Scientist: An aspartate on the phosphopantetheine-binding protein from Ruegeria is held by both backbone and side-chain hydrogen bonds from an antibody Fv. The target sequence is: MEKRPTLETIRKDVLSFLDDVPDDHENLLDYGLNSIEFMTLVARWEAKGIRADFNSLARNPTMGAILSVLGDQLAAAGDLIDG

The starting Fv is: VH: EVQLQESGPSLVKPSQTLSLTCSVTGDSFRRKLWSWIRKFPGNKLEYMGYIKRRTPILYHPSLKSRISITRDTSKNQYYLQLNSVTTEDTATYYCASQSLSVWGAGTTVTVSS VL: DIVLTQSPATLSVTPGDSVSLSCRASQSVFMMLHWYQQKSHESPRLLIKYADQLESGIPSRFSGSGSGTDFTLSINSVETEDFGMYFCQQSLLLPYTFGGGTKLEIK

Co-folded model of the target and the binder:
């Protein structure tokens, strides 16, 4: 049985690569999320049915932007576990 | 506002160890990551590396055997140690935020007999 | 390592001219390409991030374009304070790499 991601699991996925917890508007690169790690996260989310565009997300690498973009997709999918 | 200041010797002899300090002010309670970069004569920039506690330390592959980057979080300082220097290590050394959006003033190190 | 090739190496212009500086990557870096200015006796200054996003505090005469392997920094109506070195930098793969630079100098 494959669990669908929630906004909370997406947040935890991002935080698993970081040494500290940034504010939602802060640049994740300054806290240690490099581009390869970000690609890994995008691939993980796509395997769970999220259409995550790496180019779009990487241009504004903040927690707030990721959660906003993916939140819209999770709501559109209709059968989501709310996080 | 965040400020970065490099400090250390301006002259080092070949075969010695170069040791530099980056002092960070204005953001000392945040555990952001800071990098070392150097600029050679002739305007060539080289990313040297940074330290990340939860993941492997990442250095430029050509420096891997000679470089050590460490930190003292109680002093909000980052340290660069480069062993067995040669005249080819003569450069201006900078510390910068990991996104490379904030840079220190730089410190020029000459390696000469 | 990803090699960034900047051209031309030197660009001699008169204040008021508009110019374009080229940066080519040895493989696609998507839009993970950034531009820096370095004047004499100063540290590098971020101008453009992610190919085309103007950094806060940078004059609007600077702009960037491109994606993948071909990138351009444009300066509309060069001012005397713009002379100096310009570098591109990729942030896709560690180690981050820089181009060899373009020197913008007065004609």
């Amino acid at each position: 049985m494959e669990k669908r991601p929630t906004l909370e699991t997406i947040r935890k996925d991002v935080l698993s690569f970081l040494d500290d917890v940034p504010d939602d508007h802060e640049n994740l690169l300054d806290y240690g999320l490099n581009s390869i790690e970000f690609m890994t996260l995008v691939a993980r989310w796509e395997a769970k049915g999220i259409r995550a565009d790496f180019n779009s997300l990487a241009r504004n690498p903040t927690m707030g932007a990721i959660l906003s973009v993916l939140g819209d997709q999770l709501a559109a999918a209709g059968d989501l576990i709310d996080g | 506002e965040v400020q970065l200041q490099e400090s250390g010797p301006s002259l080092v002899k070949p075969s010695q160890t170069l040791s530099l300090t980056c002092s960070v002010t204005g953001d000392s309670f945040r555990r952001k990551l800071w990098s070392w970069i150097r600029k050679f004569p002739g305007n060539k920039l080289e990313y040297m590396g940074y330290i990340k506690r939860r993941t492997p330390i990442l250095y430029h592959p050509s420096l891997k055997s000679r470089i050590s980057i460490t930190r003292d979080t109680s002093k909000n300082q980052y340290y660069l140690q480069l062993n067995s220097v040669t005249t080819e290590d003569t450069a201006t050394y900078y510390c910068a935020s990991q996104s490379l959006s904030v840079w220190g003033a730089g410190t020029t190190v000459t390696v000469s007999s | 390592d990803i090699v960034l090739t900047q051209s031309p190496a030197t660009l001699s212009v008169t204040p008021g001219d508009s110019v374009s500086l080229s940066c080519r990557a040895s493989q696609s870096v998507f839009m993970m390409l950034h531009w820096y200015q370095q004047k004499s006796h100063e540290s590098p200054r971020l101008l453009i991030k992610y190919a085309d996003q103007l950094e806060s505090g940078i004059p609007s005469r600077f702009s960037g374009s491109g994606s993948g392997t071909d990138f351009t920094l444009s300066i509309n109506s060069v001012e005397t304070e713009d002379f100096g070195m310009y570098f591109c930098q990729q942030s896709l793969l560690l180690p981050y790499t820089f181009g060899g630079g373009t020197k913008l100098e007065i004609k």

Colleague: That is Asp30, numbering sequentially along each chain. Antibody residues are labelled heavy-chain or light-chain, and the rest are the target's. All structures and outcomes here are computed from predicted interfaces, not measured. Each mutant is compared with the running best, initially the starting Fv.

Scientist: Heavy-chain Lys32 forms a salt bridge with Glu26 and rests against Tyr31. Light-chain Tyr96 has no steady contact. What about heavy-chain Lys32Leu with light-chain Tyr96Trp?

Colleague: That mutant is far less likely to bind, by the model, and has no reliable placement. Leucine cannot keep the salt bridge, though tryptophan's bulk may also matter.

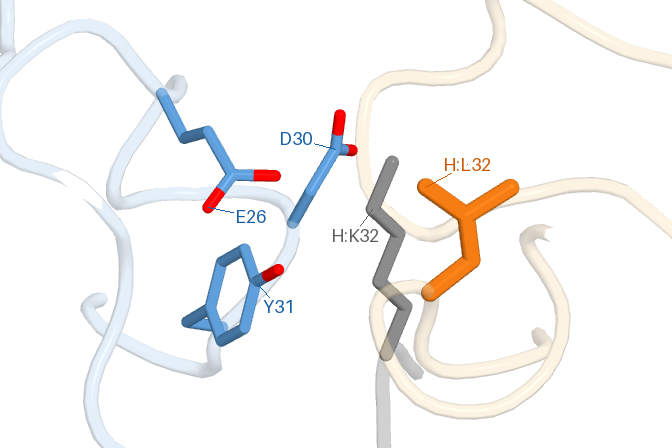
Heavy-chain Lys32Leu near Glu26, Asp30 and Tyr31, with the old side chain gray, the new one orange and target residues blue. The close-ups each come from a single predicted structure, whose polar contacts are dashed; some don't hold up in repeat predictions, and the text doesn't count them.

Scientist: And light-chain Asp52Ser and Leu92Gln, where the aspartate pairs with Arg59 and the leucine touches Met39?

Colleague: The modelled interaction gets much weaker, with no trustworthy arrangement. Losing a charge pair or putting an amide against methionine could be responsible.

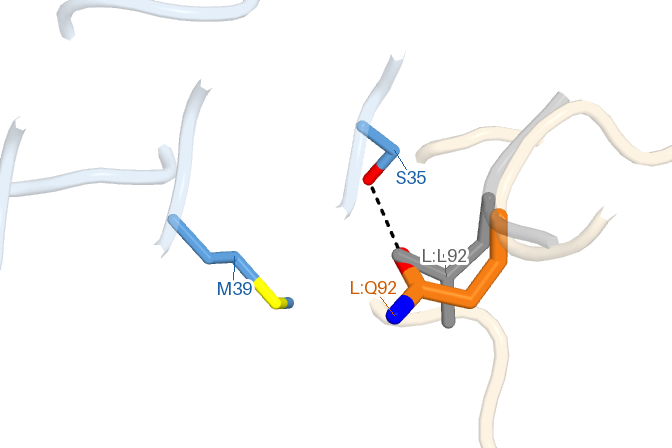
Light-chain Leu92Gln near Ser35 and Met39.

Scientist: Heavy-chain Arg31 touches Asp20 and hydrogen-bonds to it through its backbone, while light-chain Phe30 meets Met39. How do heavy-chain Arg31Glu and light-chain Phe30Met fare?

Colleague: Predicted binding is essentially unchanged, so the running best stays. The glutamate keeps the backbone bond, which may be why the charge reversal is tolerated, and the methionine reaches Met39 and Phe54.

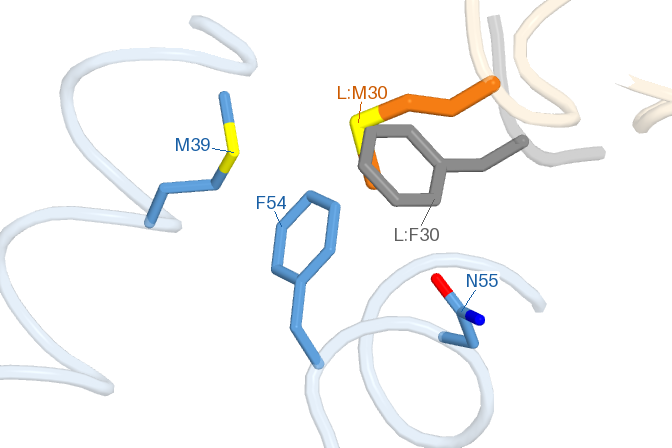
Light-chain Phe30Met near Met39, Phe54 and Asn55.

Scientist: What about light-chain Phe30Trp at that Met39 contact, with heavy-chain Gln98Met, where glutamine lies against Leu29 and Asp30?

Colleague: This is expected to be a stronger binder and becomes the running best. The tryptophan spans Met39 and Phe54, and the methionine's backbone bonds to Asp30. Broader hydrophobic coverage, the new bond or both may help.

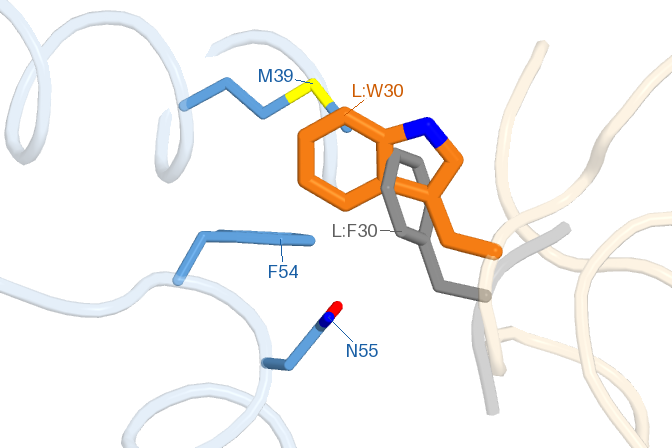
Light-chain Phe30Trp near Met39, Phe54 and Asn55.

Scientist: Heavy-chain Tyr50 grazes Asn34, and heavy-chain Ser99 bonds to Asp30 through backbone and side chain. What do heavy-chain Tyr50Leu and Ser99Lys do?

Colleague: They are predicted to destabilize the complex severely, leaving its geometry uncertain. Lysine complements aspartate in charge but may be too long here. The lost aromatic ring could also count.

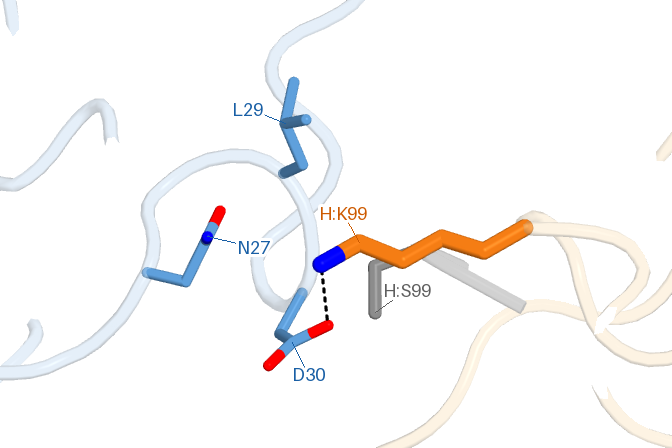
Heavy-chain Ser99Lys near Asn27, Leu29 and Asp30.

Scientist: In the running best, heavy-chain Arg31 contacts Asp20, Val21 and Tyr31 and pairs with Glu26. Heavy-chain Arg54 pairs with Asp19 and bonds to Leu18's backbone. And with heavy-chain Arg31Asn and Arg54Phe?

Colleague: The modelled interaction gets weaker. The asparagine keeps only Asp20, and the phenylalanine finds no lasting partner. Removing both positive charges beside this acidic stretch may be too costly.

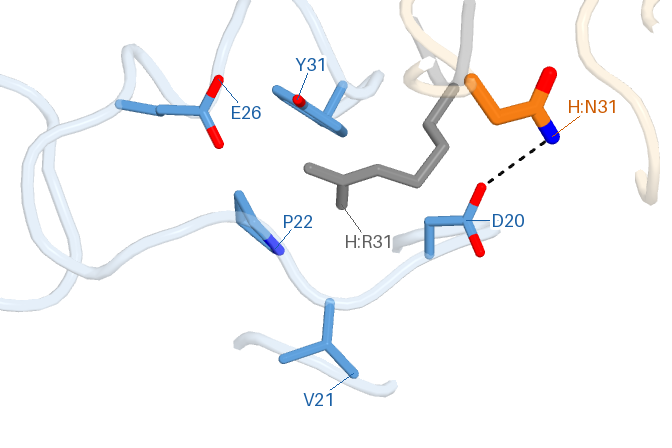
Heavy-chain Arg31Asn near Asp20, Val21, Pro22, Glu26 and Tyr31.

Scientist: Suppose heavy-chain Arg54Ser replaces that same Asp19 partner, alongside light-chain Met31Ser, where methionine touches Asn55, Ala58 and Arg59?

Colleague: The mutant is more likely to bind, by the model, and both replacements carry forward. Light-chain Ser31 hydrogen-bonds to Asn55 and Arg59, plausibly suiting these polar neighbours better. Heavy-chain Ser54 makes no steady contact, so that salt bridge seems dispensable. Light-chain Trp30 also loses touch with Met39.

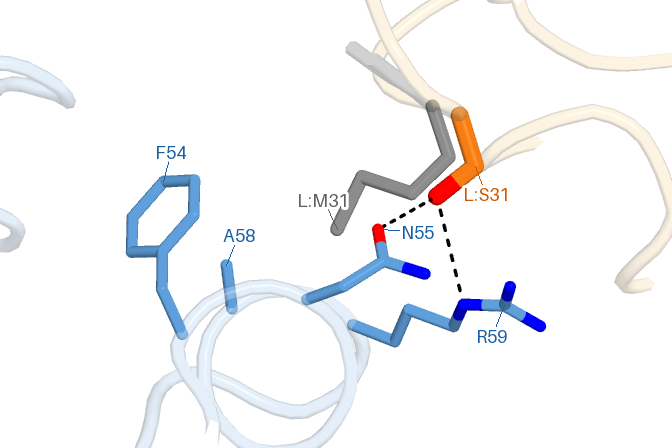
Light-chain Met31Ser near Phe54, Asn55, Ala58 and Arg59.

Scientist: Heavy-chain Leu33 shares a backbone-to-backbone bond with Asp30 and leans on Tyr31. What if heavy-chain Leu33His accompanies light-chain Ser31Arg, at the serine bonding to Asn55 and Arg59?

Colleague: A much weaker binder is expected, and the model cannot dock it convincingly. The new arginine may repel Arg59, or histidine's polar ring may fit poorly against Tyr31.

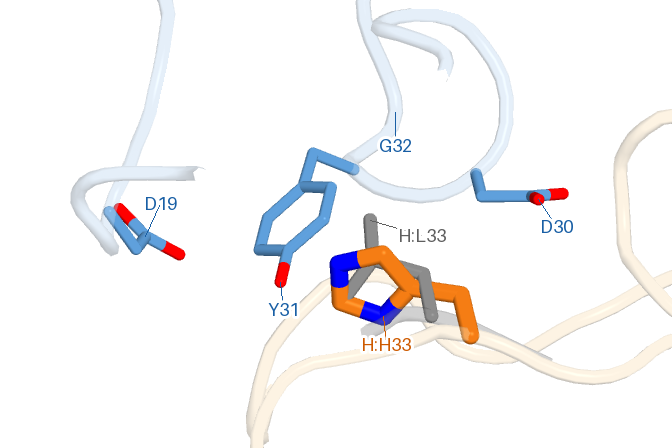
Heavy-chain Leu33His near Asp19, Asp30, Tyr31 and Gly32.

Scientist: Heavy-chain Arg31 now just rests on Asp20, and light-chain Tyr96 brushes Leu29. How about heavy-chain Arg31Met with light-chain Tyr96Ile?

Colleague: They are predicted to destabilize the complex. The methionine keeps Asp20 and adds a backbone bond, while the isoleucine has no steady contact. Heavy-chain Arg53 loses its backbone bond to Asp19 and light-chain Leu93 leaves Ile36, but other contacts form, so the cause is unclear.

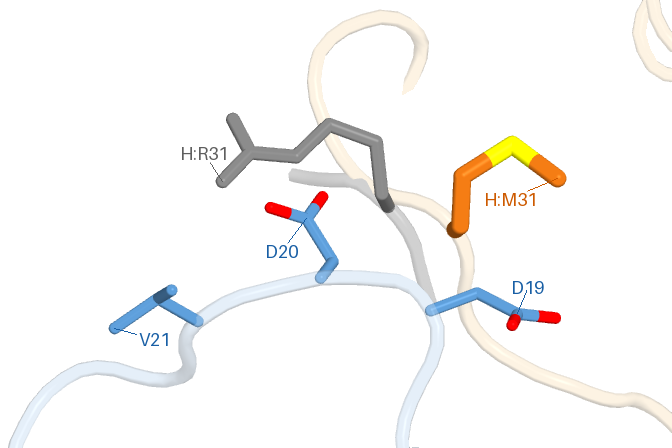
Heavy-chain Arg31Met near Asp19, Asp20 and Val21.

Scientist: Take light-chain Ser31Lys and Leu92Ile. The serine bonds to Asn55 and Arg59, and the leucine only skims Ser35 and Met39. What happens?

Colleague: The modelled interaction gets far weaker. The lysine puts positive charge beside Arg59, the isoleucine makes only glancing contacts, and light-chain Gln53 loses its bond to Arg59's backbone. Repulsion and crowding are plausible causes.

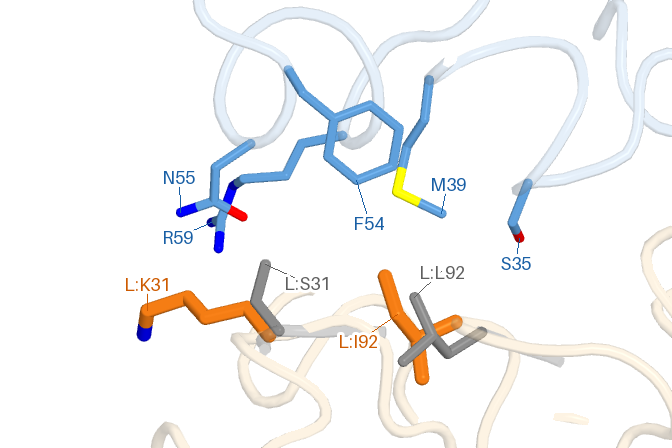
Light-chain Leu92Ile and Ser31Lys near Ser35, Met39, Phe54, Asn55 and Arg59.

Scientist: What about light-chain Leu92Phe at that loose contact, with light-chain Met32Leu, where methionine sits against Phe54 and Ala58?

Colleague: The pair is predicted to stabilize the complex and joins the running best. The leucine keeps both partners. The phenylalanine settles against Ser35 and Met39, and its backbone bonds to Ser35 in place of light-chain Ser91's. The ring probably fills spare room, though neither replacement is tested alone.

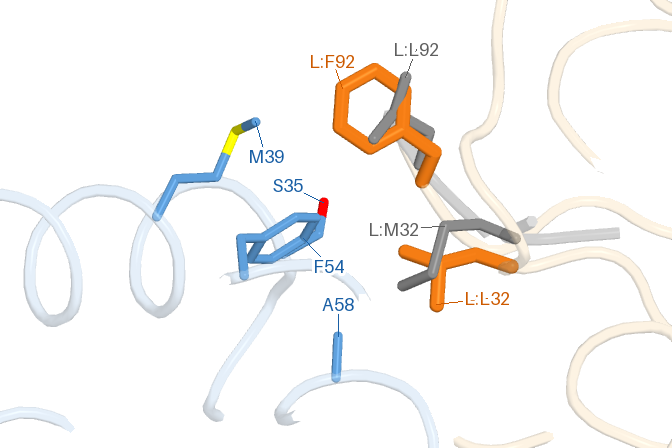
Light-chain Met32Leu and Leu92Phe near Ser35, Met39, Phe54 and Ala58.

Scientist: Heavy-chain Ser97 hardly reaches Asp30, while heavy-chain Ser99 hydrogen-bonds to it. What comes of heavy-chain Ser97Arg and Ser99Asn?

Colleague: This mutant is less likely to bind, by the model. Both new residues press against Asp30, and the asparagine keeps the hydrogen bonds, but heavy-chain Met98 loses its backbone bond there. Larger side chains may crowd the aspartate.

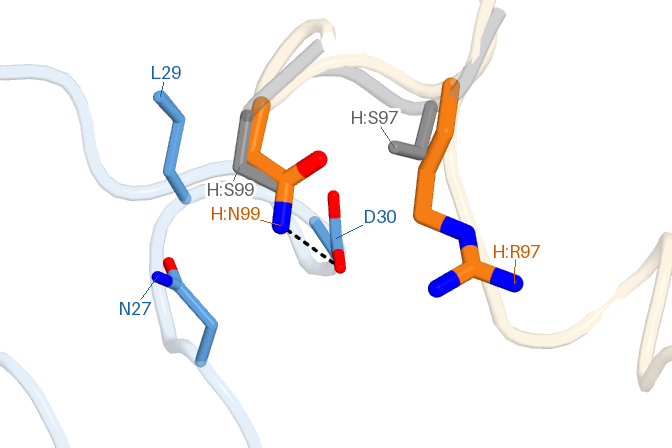
Heavy-chain Ser99Asn and Ser97Arg near Asn27, Leu29 and Asp30.

Scientist: And light-chain Ser31Tyr with Tyr96Gln? The serine bonds to Asn55 and touches Arg59, and the old tyrosine grazes Leu29 and Asn34.

Colleague: It is expected to be a far weaker binder. The new tyrosine touches Asn55 and Arg59 without hydrogen bonds, and the glutamine just brushes Leu29. Contacts from light-chain Tyr50 to Arg59 and light-chain Leu93 to Ile36 weaken or vanish, suggesting that bulk displaces the light chain.

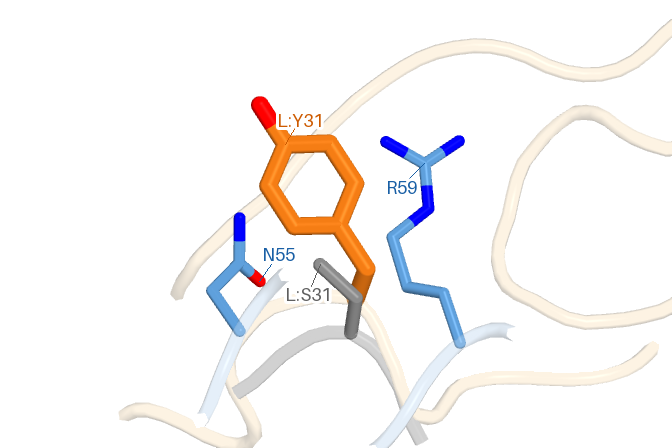
Light-chain Ser31Tyr near Asn55 and Arg59.

Scientist: Heavy-chain Arg53 pairs with Asp19 and bonds to the Ser16 and Leu18 backbones. Light-chain Tyr50 bonds to Asn27 and Arg59 and covers Pro61. What follows from heavy-chain Arg53Pro and light-chain Tyr50Thr?

Colleague: The modelled interaction gets weaker. The proline has no lasting contact, the threonine merely touches Arg59, and heavy-chain Lys52 lets go of Phe17 and Gly32. Both shorter residues likely lack the necessary reach.

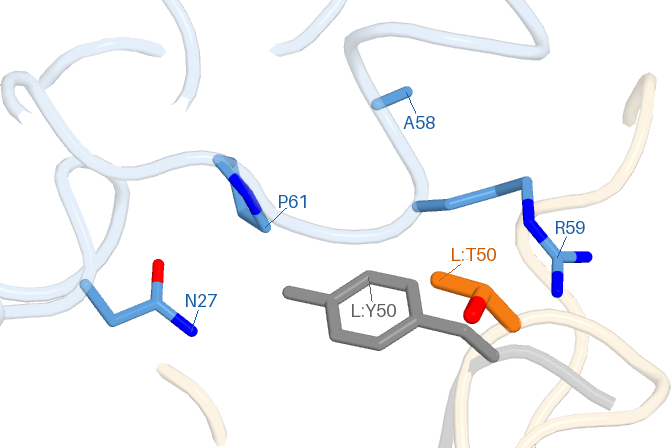
Light-chain Tyr50Thr near Asn27, Ala58, Arg59 and Pro61.

Scientist: Heavy-chain Arg30 skims Asp20, and heavy-chain Leu33 bonds to Asp30's backbone while touching Tyr31 and Gly32. How do heavy-chain Arg30Met and Leu33Ile compare?

Colleague: Predicted binding stays about level, and neither is kept. The methionine makes no steady contact. The isoleucine loses Gly32 but retains Tyr31 and the backbone bond, probably the important parts.

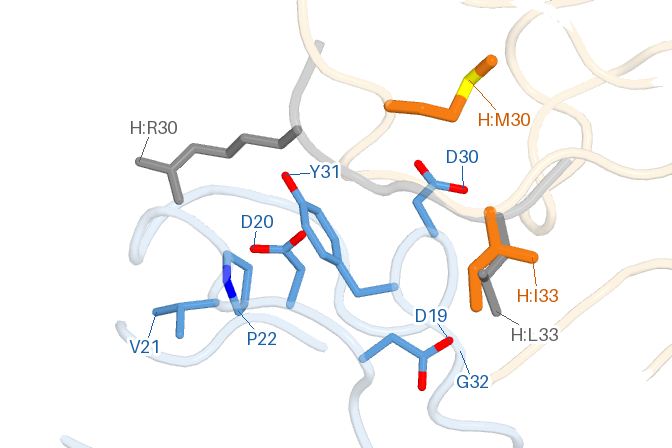
Heavy-chain Leu33Ile and Arg30Met near Asp19, Asp20, Val21, Pro22, Asp30, Tyr31 and Gly32.

Scientist: Which design is best overall?

Colleague: The one with heavy-chain Arg54Ser and Gln98Met, plus light-chain Phe30Trp, Met31Ser, Met32Leu and Leu92Phe. It is expected to be a much stronger binder than the start, with a confidently modelled interface. Its sequence is: VH: EVQLQESGPSLVKPSQTLSLTCSVTGDSFRRKLWSWIRKFPGNKLEYMGYIKRSTPILYHPSLKSRISITRDTSKNQYYLQLNSVTTEDTATYYCASMSLSVWGAGTTVTVSS VL: DIVLTQSPATLSVTPGDSVSLSCRASQSVWSLLHWYQQKSHESPRLLIKYADQLESGIPSRFSGSGSGTDFTLSINSVETEDFGMYFCQQSFLLPYTFGGGTKLEIK

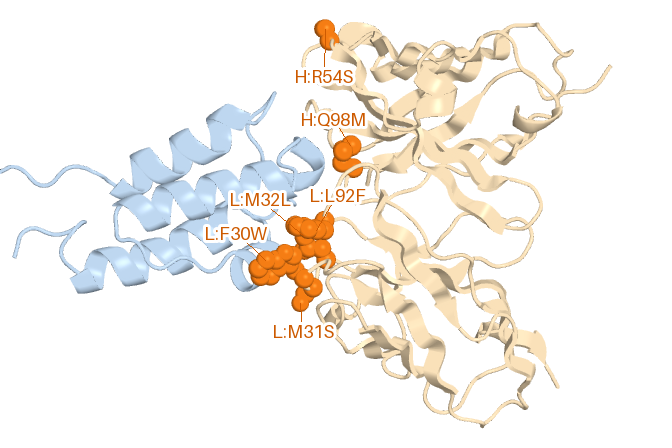
The final complex, with the target pale blue, the antibody pale orange and side chains that differ from the start as orange spheres.

Scientist: So what does this target want?

Colleague: The replacements come in pairs, so individual preferences are inferred. The predictions favor holding Asp30 through the backbones of heavy-chain Leu33, Met98 and Ser99, with that serine adding a compact hydroxyl. They favor positive heavy-chain Lys32, Lys52 and Arg53 facing Glu26, Glu37 and Asp19, respectively.

Across Met39, Phe54 and Ala58, they favor hydrophobic cover from light-chain Trp30, Leu32 and Phe92. Around Asn55 and Arg59, they favor small, polar light-chain Ser31, far-reaching light-chain Tyr50 and acidic light-chain Asp52. They disfavor bulk or positive charge at light-chain position 31, crowding around Asp30, and polar replacements against Met39.